Designing a nanobody against a bacterial DUF2442 domain-containing protein

How does a binder grip a surface where charged side chains, which favor water, sit beside hydrophobic ones, which favor burial? This largely helical site on a bacterial DUF2442 domain-containing protein poses that problem, mixing glutamate, aspartate and lysine with leucine and isoleucine.

Target sequence: MYRIFSGVVPMPNYLLKLYLRNGSVRFFDVKSYLKKNEFEILKDMSLFNNVCLNKFDEICWKDLNLKIDKEIVISNMY

Starting nanobody: QVQLVETGGGLVQPGGSLRLSCTASGFISSFSYVTWYRQAPGKQRELVAVIWKENGRTNYTDSVRGRFTISRDNTKNMVYLQMNSLKPEDTAVYYCNVGNNGSWGQGTQVTVSS

Every structure and outcome here comes from computation, with nothing measured. Numbering runs sequentially along each chain and follows no antibody scheme.

At the start, the binder's CDR1 loop meets target Glu40 and Ile41, while CDR2 reaches target Asn37, Glu38, Ile41 and the stretch from Lys62 to Asn65, with framework residues alongside. Mutations are always in the binder, and each candidate is compared with the parent sequence, the best design so far.

1. Problem: Consider p.Arg57Lys/p.Asn59Gly/p.Asn100His. In CDR2, Arg57 forms a salt bridge with target Glu38 and hydrogen-bonds to the target's Asn65 backbone, while Asn59 bonds to the backbone of target Lys62 and Asp63 and rests on Leu64. In CDR3, Asn100 grazes target Lys43 and Asp44. Is this candidate predicted to bind more strongly or more weakly?
Solution: Far more strongly, and it becomes the parent sequence. Lys57 keeps arginine's interactions and also packs against target Asn65, His100 lies against target Lys43, and Gly59 makes little contact. Binder Ser32 gains packing with target Asn37, binder Val50 with target Leu64, and binder Thr58 gains a backbone hydrogen bond to target Asn65. Glycine may let CDR2 settle closer, though this candidate cannot separate the three mutations.

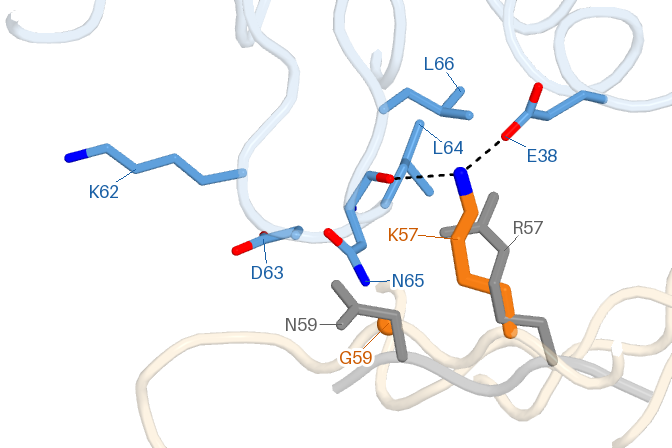
The p.Arg57Lys/p.Asn59Gly mutations, with old side chains gray, new ones orange, and target Glu38 and Lys62 to Leu66 blue. Each close-up shows one of several predicted models, with close polar atoms joined by dashes; the text goes by what most predictions agree on, which may be fewer bonds.

2. Problem: Thr35 in CDR1 only brushes target Ile41. In the model, does p.Thr35Phe tighten or loosen the complex?
Solution: It loosens it greatly. No reliable binding arrangement emerges, perhaps because a phenyl ring needs more room than this position offers.

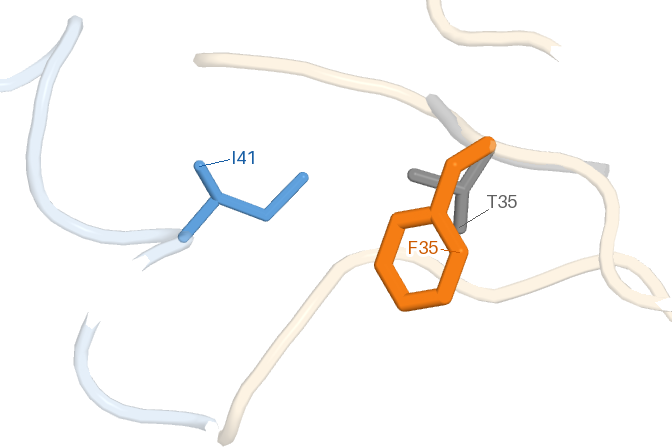
The p.Thr35Phe mutation beside target Ile41.

3. Problem: In CDR1, Ser32 touches target Asn37 and hydrogen-bonds to Glu40, and Tyr33 covers target Glu40 and Ile41. Gly59 skims target Asp63 to Asn65. Explain what p.Ser32Asn/p.Tyr33Arg/p.Gly59Glu does to predicted binding.
Solution: It severely impairs binding, and the binder cannot be placed with confidence. Losing the ring and bringing glutamate near target Asp63 are both possible causes.

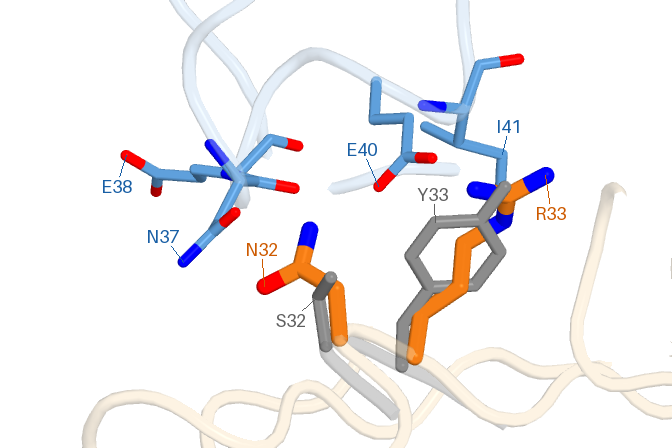
The p.Ser32Asn/p.Tyr33Arg mutations laid onto the parent's pose, with target Asn37, Glu38, Glu40 and Ile41.

4. Problem: Tyr33 lies across target Glu40 and Ile41. For predicted binding, is p.Tyr33Ser an upgrade or a downgrade?
Solution: A large downgrade. Serine loses target Glu40 and scarcely reaches Ile41. Binder Thr35 now packs against that isoleucine, but apparently cannot replace the ring's broad surface.

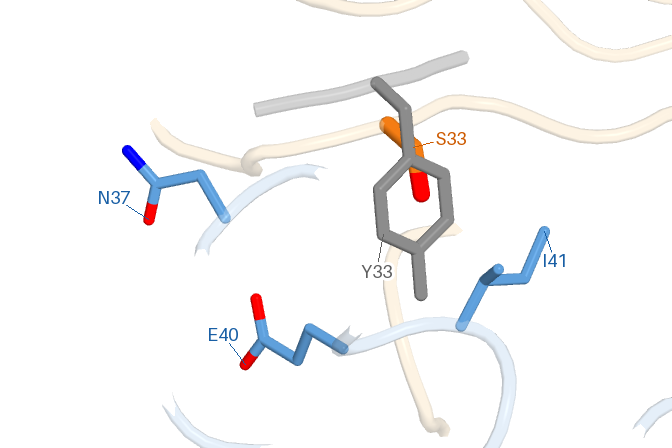
The p.Tyr33Ser mutation with target Asn37, Glu40 and Ile41.

5. Problem: Gly59 has only glancing contact with target Asp63, Leu64 and Asn65. Does restoring the original residue, p.Gly59Asn, give a stronger or a weaker predicted binder?
Solution: A far weaker one. Asparagine regains its bonds to the backbone of target Lys62 and Asp63 and packs against Leu64 and Asn65. However, binder Val50 loses target Leu64, and target Asn65 loses its packing with binder Lys57 and its bond to binder Thr58. The side chain seems to gain contacts at its neighbors' expense.

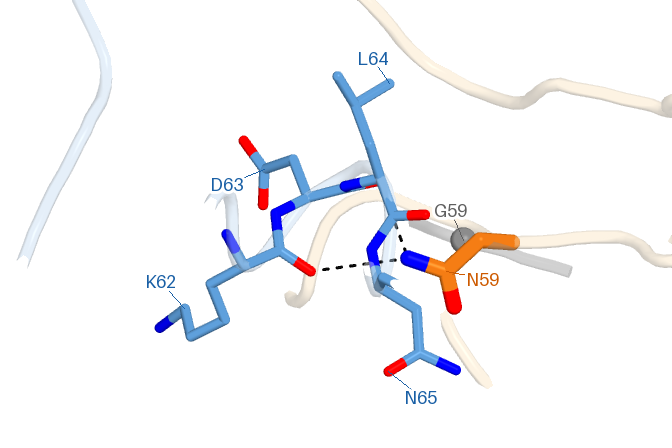
The p.Gly59Asn mutation with target Lys62 to Asn65.

6. Problem: The mutation p.Tyr33Leu replaces the ring over target Glu40 and Ile41 with a branched aliphatic group. Does the modelled complex tighten or loosen?
Solution: It loosens sharply, leaving no trustworthy pose. Hydrophobicity alone seems insufficient here, and leucine lacks tyrosine's reach, flat face and polar tip.

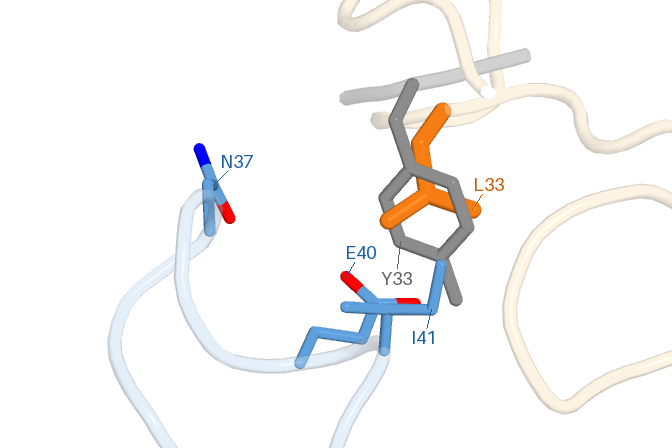
The p.Tyr33Leu mutation with target Asn37, Glu40 and Ile41.

7. Problem: Val50 in CDR2 sits against target Leu64. Explain the expected effect of p.Val50Lys on binding.
Solution: It greatly impairs predicted binding, and the geometry becomes uncertain. A long, charged side chain probably pays heavily for shedding water beside a leucine.

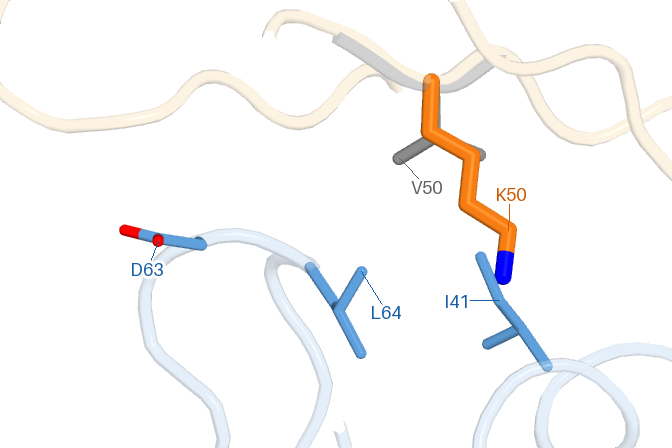
The p.Val50Lys mutation laid onto the parent's pose, with target Ile41, Asp63 and Leu64.

8. Problem: Lys57 engages target Glu38 and Asn65, Gly59 grazes target Asp63 to Asn65, and His100 touches target Lys43. Is p.Lys57Arg/p.Gly59Asn/p.His100Phe a predicted upgrade or downgrade?
Solution: A downgrade. Arg57 keeps the salt bridge but bonds to the target backbone at Leu64, Asn59 recovers its backbone partners, and Phe100 covers target Lys43 and Asp44. Binder Val50 loses its packing, and binder Thr58 and Tyr60 lose their backbone bonds, again suggesting interference from Asn59. The contacts do not explain why the loss is milder than with asparagine alone.

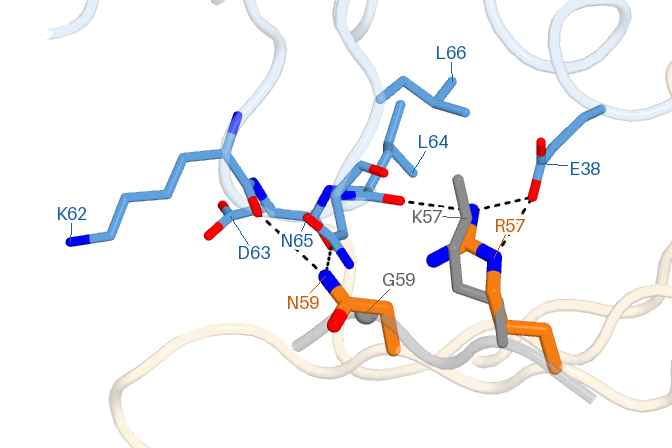
The p.Lys57Arg/p.Gly59Asn mutations with target Glu38 and Lys62 to Leu66.

9. Problem: Ser32 meets target Asn37 and Glu40, Val50 rests on target Leu64, and Gly59 brushes target Asp63 to Asn65. Which better describes p.Ser32Asn/p.Val50Ile/p.Gly59Asn: a stronger predicted binder or a weaker one?
Solution: A much weaker one, without a dependable pose. Asn59 is costly by itself and could account for this, so the other mutations cannot be judged.

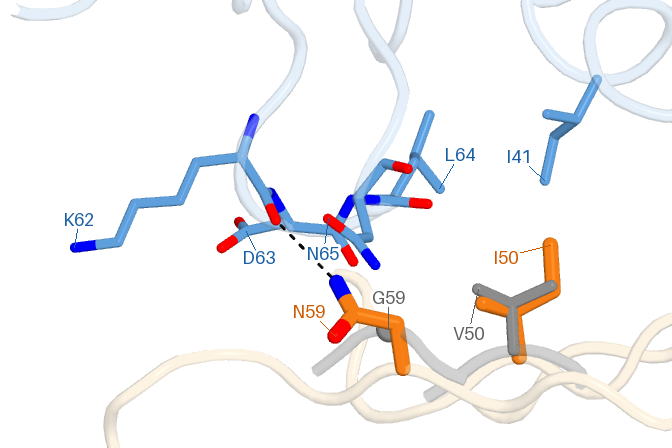
The p.Val50Ile/p.Gly59Asn mutations with target Ile41 and Lys62 to Asn65.

10. Problem: Tyr33 covers target Glu40 and Ile41, the Thr58 backbone bonds to target Asn65, and Gly59 skims target Asp63 to Asn65. Does p.Tyr33Pro/p.Thr58Pro/p.Gly59Asp tighten or loosen the modelled complex?
Solution: It loosens it drastically, and no clear placement results. Proline restricts the backbone and removes its amide hydrogen, while aspartate may repel target Asp63. Any of the three mutations could contribute.

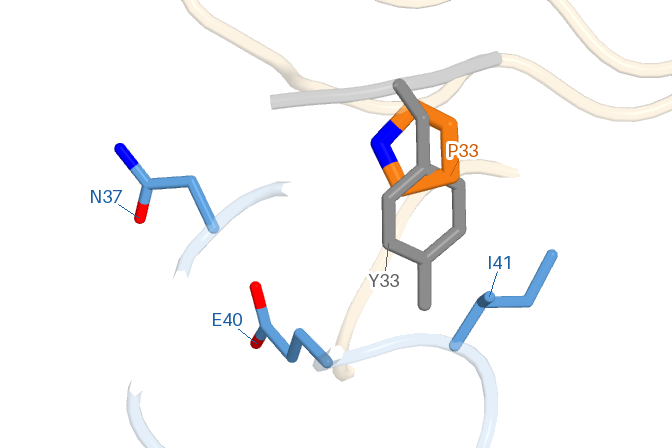
The p.Tyr33Pro mutation laid onto the parent's pose, with target Asn37, Glu40 and Ile41.

11. Problem: Trp52 in CDR2 lies against target Glu38, Ile41 and Leu66, Tyr33 against target Glu40 and Ile41, and Lys57 engages target Glu38 and Asn65. Explain what p.Tyr33Ile/p.Trp52Lys/p.Lys57Gln does to computed binding.
Solution: It impairs binding severely, with no reliable structure to inspect. Removing two aromatic side chains and a salt-bridging lysine together probably strips away too much interface.

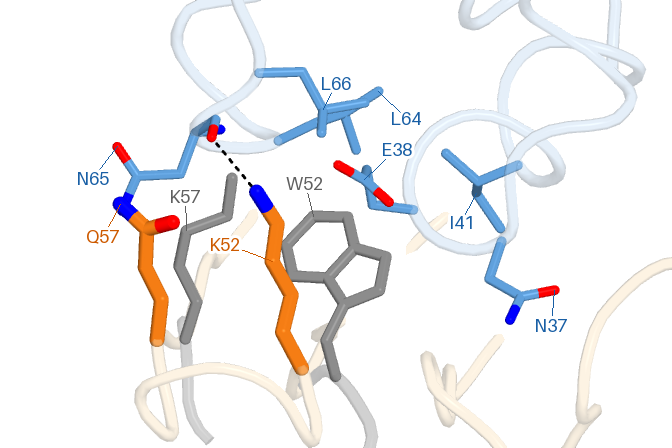
The p.Trp52Lys/p.Lys57Gln mutations with target residues including Glu38, Ile41, Asn65 and Leu66.

12. Problem: Ser32 touches target Asn37 and hydrogen-bonds to target Glu40. Is p.Ser32His an upgrade or a downgrade for predicted binding?
Solution: Neither; it is roughly a sideways move, and the parent sequence stays. Histidine loses the bond to target Glu40 but both packs against and bonds to Asn37, apparently an even trade.

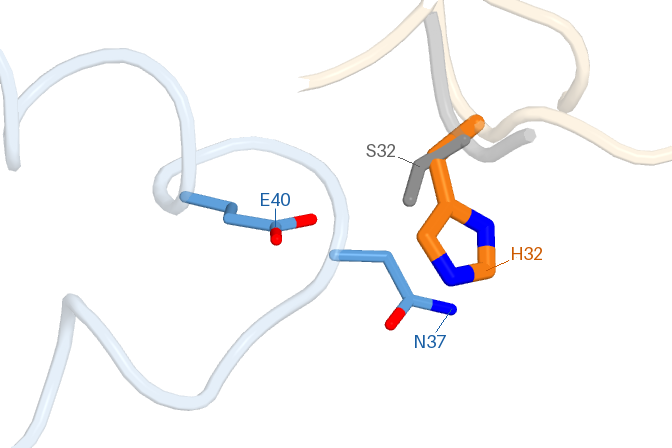
The p.Ser32His mutation with target Asn37 and Glu40.

13. Problem: On its own, p.Tyr33Arg puts a positive charge where the ring meets target Glu40 and Ile41. Should we expect a stronger binder or a weaker one?
Solution: The prediction is a weaker one. Arginine forms a salt bridge with target Glu40 and still packs against Ile41. Binder His100 also gains contact with target Glu40, and binder Trp52 bonds to the target's Leu64 backbone. These gains do not explain the loss; perhaps an ion pair competing with water is worth less than the ring's packing.

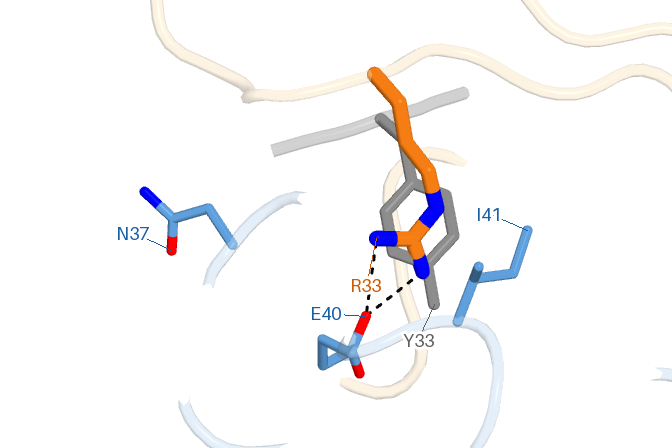
The p.Tyr33Arg mutation with target Asn37, Glu40 and Ile41.

14. Problem: Gly59 hardly touches target Asp63, Leu64 and Asn65. In the model, does p.Gly59His tighten or loosen the complex?
Solution: It loosens it greatly. Histidine packs along that stretch and bonds to the target's Asp63 backbone, but binder Leu47, Val50 and Trp52 lose target Leu47, Leu64 and Leu66, respectively. Like asparagine, it appears to act as a wedge.

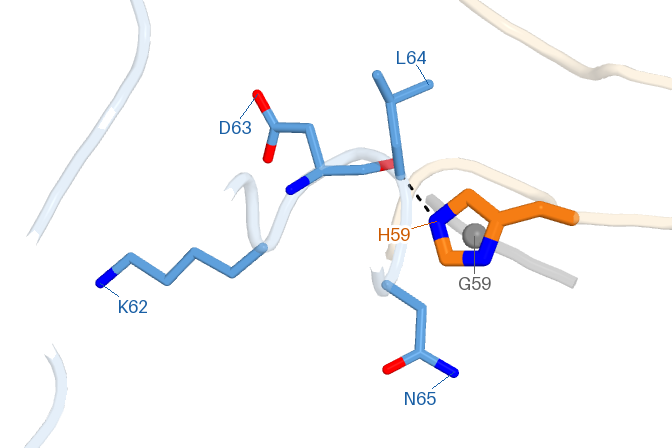
The p.Gly59His mutation with target Lys62 to Asn65.

15. Problem: Trp52 packs against target Glu38, Ile41 and Leu66. Explain what p.Trp52Tyr does to predicted binding.
Solution: It enhances binding, and this candidate becomes the parent sequence. Tyrosine keeps target Glu38 and Leu66, gives up Ile41, and hydrogen-bonds to the Leu64 backbone. The smaller ring plausibly preserves the useful packing while placing its hydroxyl within easy reach of that backbone.

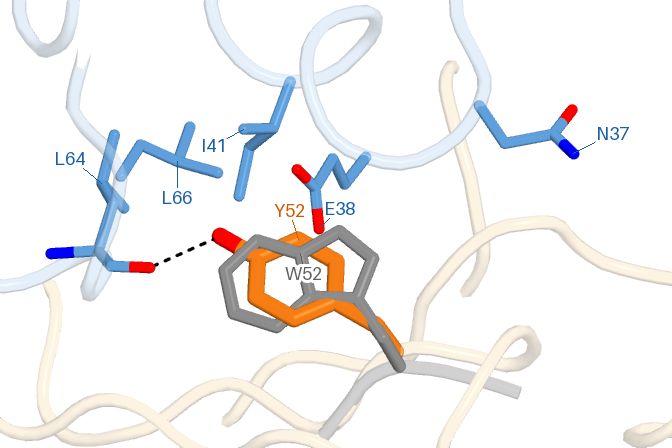
The p.Trp52Tyr mutation with target Asn37, Glu38, Ile41, Leu64 and Leu66.

16. Problem: Ser32 bonds to target Glu40, Tyr33 covers target Glu40 and Ile41, and Gly59 grazes target Asp63 to Asn65. Is p.Ser32Pro/p.Tyr33Phe/p.Gly59Asn a predicted upgrade or downgrade?
Solution: A steep downgrade, with the pose left in doubt. Asn59 is again a likely contributor, so we cannot tell whether Tyr33 needs its hydroxyl.

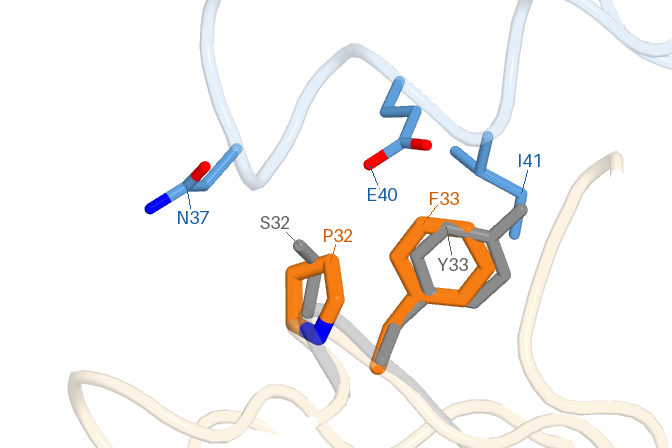
The p.Ser32Pro/p.Tyr33Phe mutations with target Asn37, Glu40 and Ile41.

17. Problem: Tyr52 meets target Glu38, Leu64 and Leu66, Lys57 engages target Glu38 and Asn65, and Gly59 brushes target Asp63 to Asn65. Is p.Tyr52Val/p.Lys57Pro/p.Gly59His computed to be a stronger binder or a weaker one?
Solution: A far weaker one, which the model cannot seat reliably. Losing a ring and a salt bridge probably compounds the cost already seen for His59.

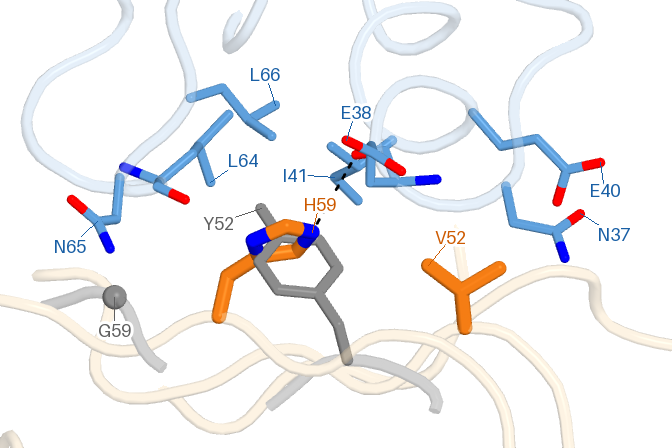
The p.Tyr52Val/p.Gly59His mutations with target residues including Glu38, Leu64, Asn65 and Leu66.

18. Problem: Tyr33 rests on target Glu40 and Ile41, Val50 now touches target Ile41 and Leu64, and the Thr58 backbone bonds to target Asn65. Does p.Tyr33Leu/p.Val50Leu/p.Thr58Leu tighten or loosen the modelled complex?
Solution: It loosens it greatly. Leu58 keeps the backbone bond, but Leu33 loses target Glu40 and Leu50 loses target Ile41. Given its effect alone, Leu33 may be explanation enough.

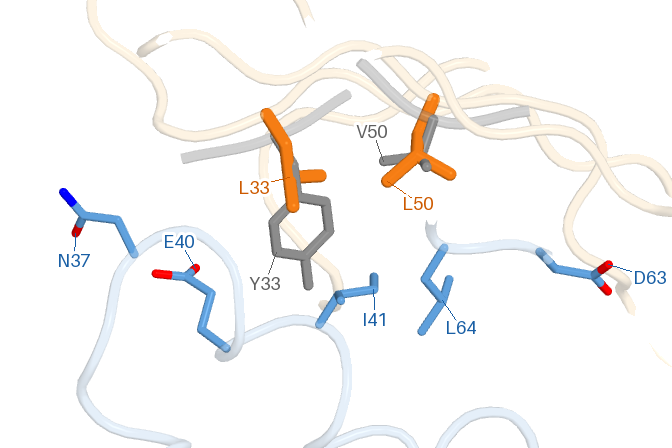
The p.Tyr33Leu/p.Val50Leu mutations with target Asn37, Glu40, Ile41, Asp63 and Leu64.

19. Problem: Thr58 hydrogen-bonds through its backbone to target Asn65. Explain what p.Thr58Lys does to predicted binding.
Solution: It leaves binding about unchanged, and the parent sequence stays. Lysine makes the same backbone bond, which suggests that the side chain matters little in this exchange.

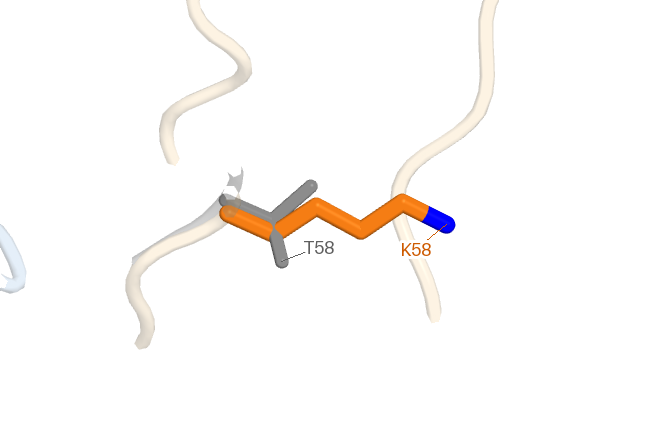
A close-up of the p.Thr58Lys mutation.

The best design is candidate 15, which carries p.Trp52Tyr/p.Arg57Lys/p.Asn59Gly/p.Asn100His relative to the start. It is predicted to bind far better than the starting nanobody, through a confidently modelled interface.

Final sequence: QVQLVETGGGLVQPGGSLRLSCTASGFISSFSYVTWYRQAPGKQRELVAVIYKENGKTGYTDSVRGRFTISRDNTKNMVYLQMNSLKPEDTAVYYCNVGHNGSWGQGTQVTVSS

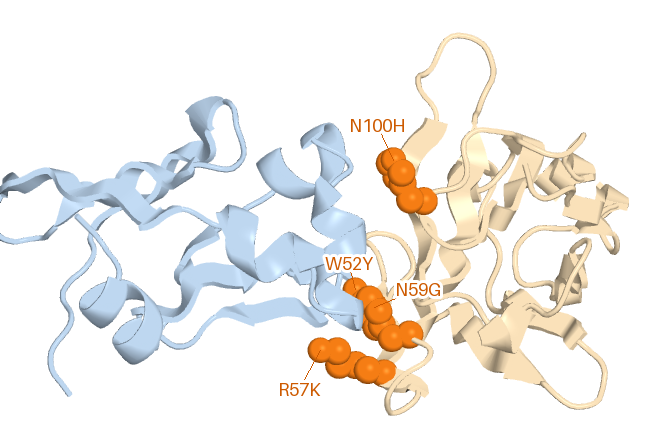
The whole final complex, with the target pale blue, the binder pale orange, and side chains that differ from the start as orange spheres.

What, then, does this target want? The predictions favor aromatic side chains at binder positions 33 and 52, with Tyr33 across target Glu40 and Ile41, and Tyr52 against target Glu38 and Leu66 while bonding to the Leu64 backbone. They favor a compact, nonpolar Val50 against target Ile41 and Leu64. At position 59 they favor glycine, apparently because it lets the backbone of binder Thr58 and Tyr60 reach target Asn65 and Asp63.

Polar contacts surround this core. Binder Lys57 pairs with target Glu38, although neither its advantage over arginine nor the contribution of binder His100 is isolated. Binder Glu54 bonds to target Asn37. In the binder's framework, Asp62 pairs with target Lys62, Thr61 and Arg65 engage target Asp63, and Leu47 adds packing, all untested by mutation. Binder positions 32 and 58 offer some freedom, accepting histidine and lysine, respectively.

The predictions argue against a bulky ring at binder position 35, lysine at 50, serine, leucine or arginine in place of Tyr33, and filling the space at 59. A side chain that adds contacts of its own can still lower predicted affinity when its neighbors lose theirs.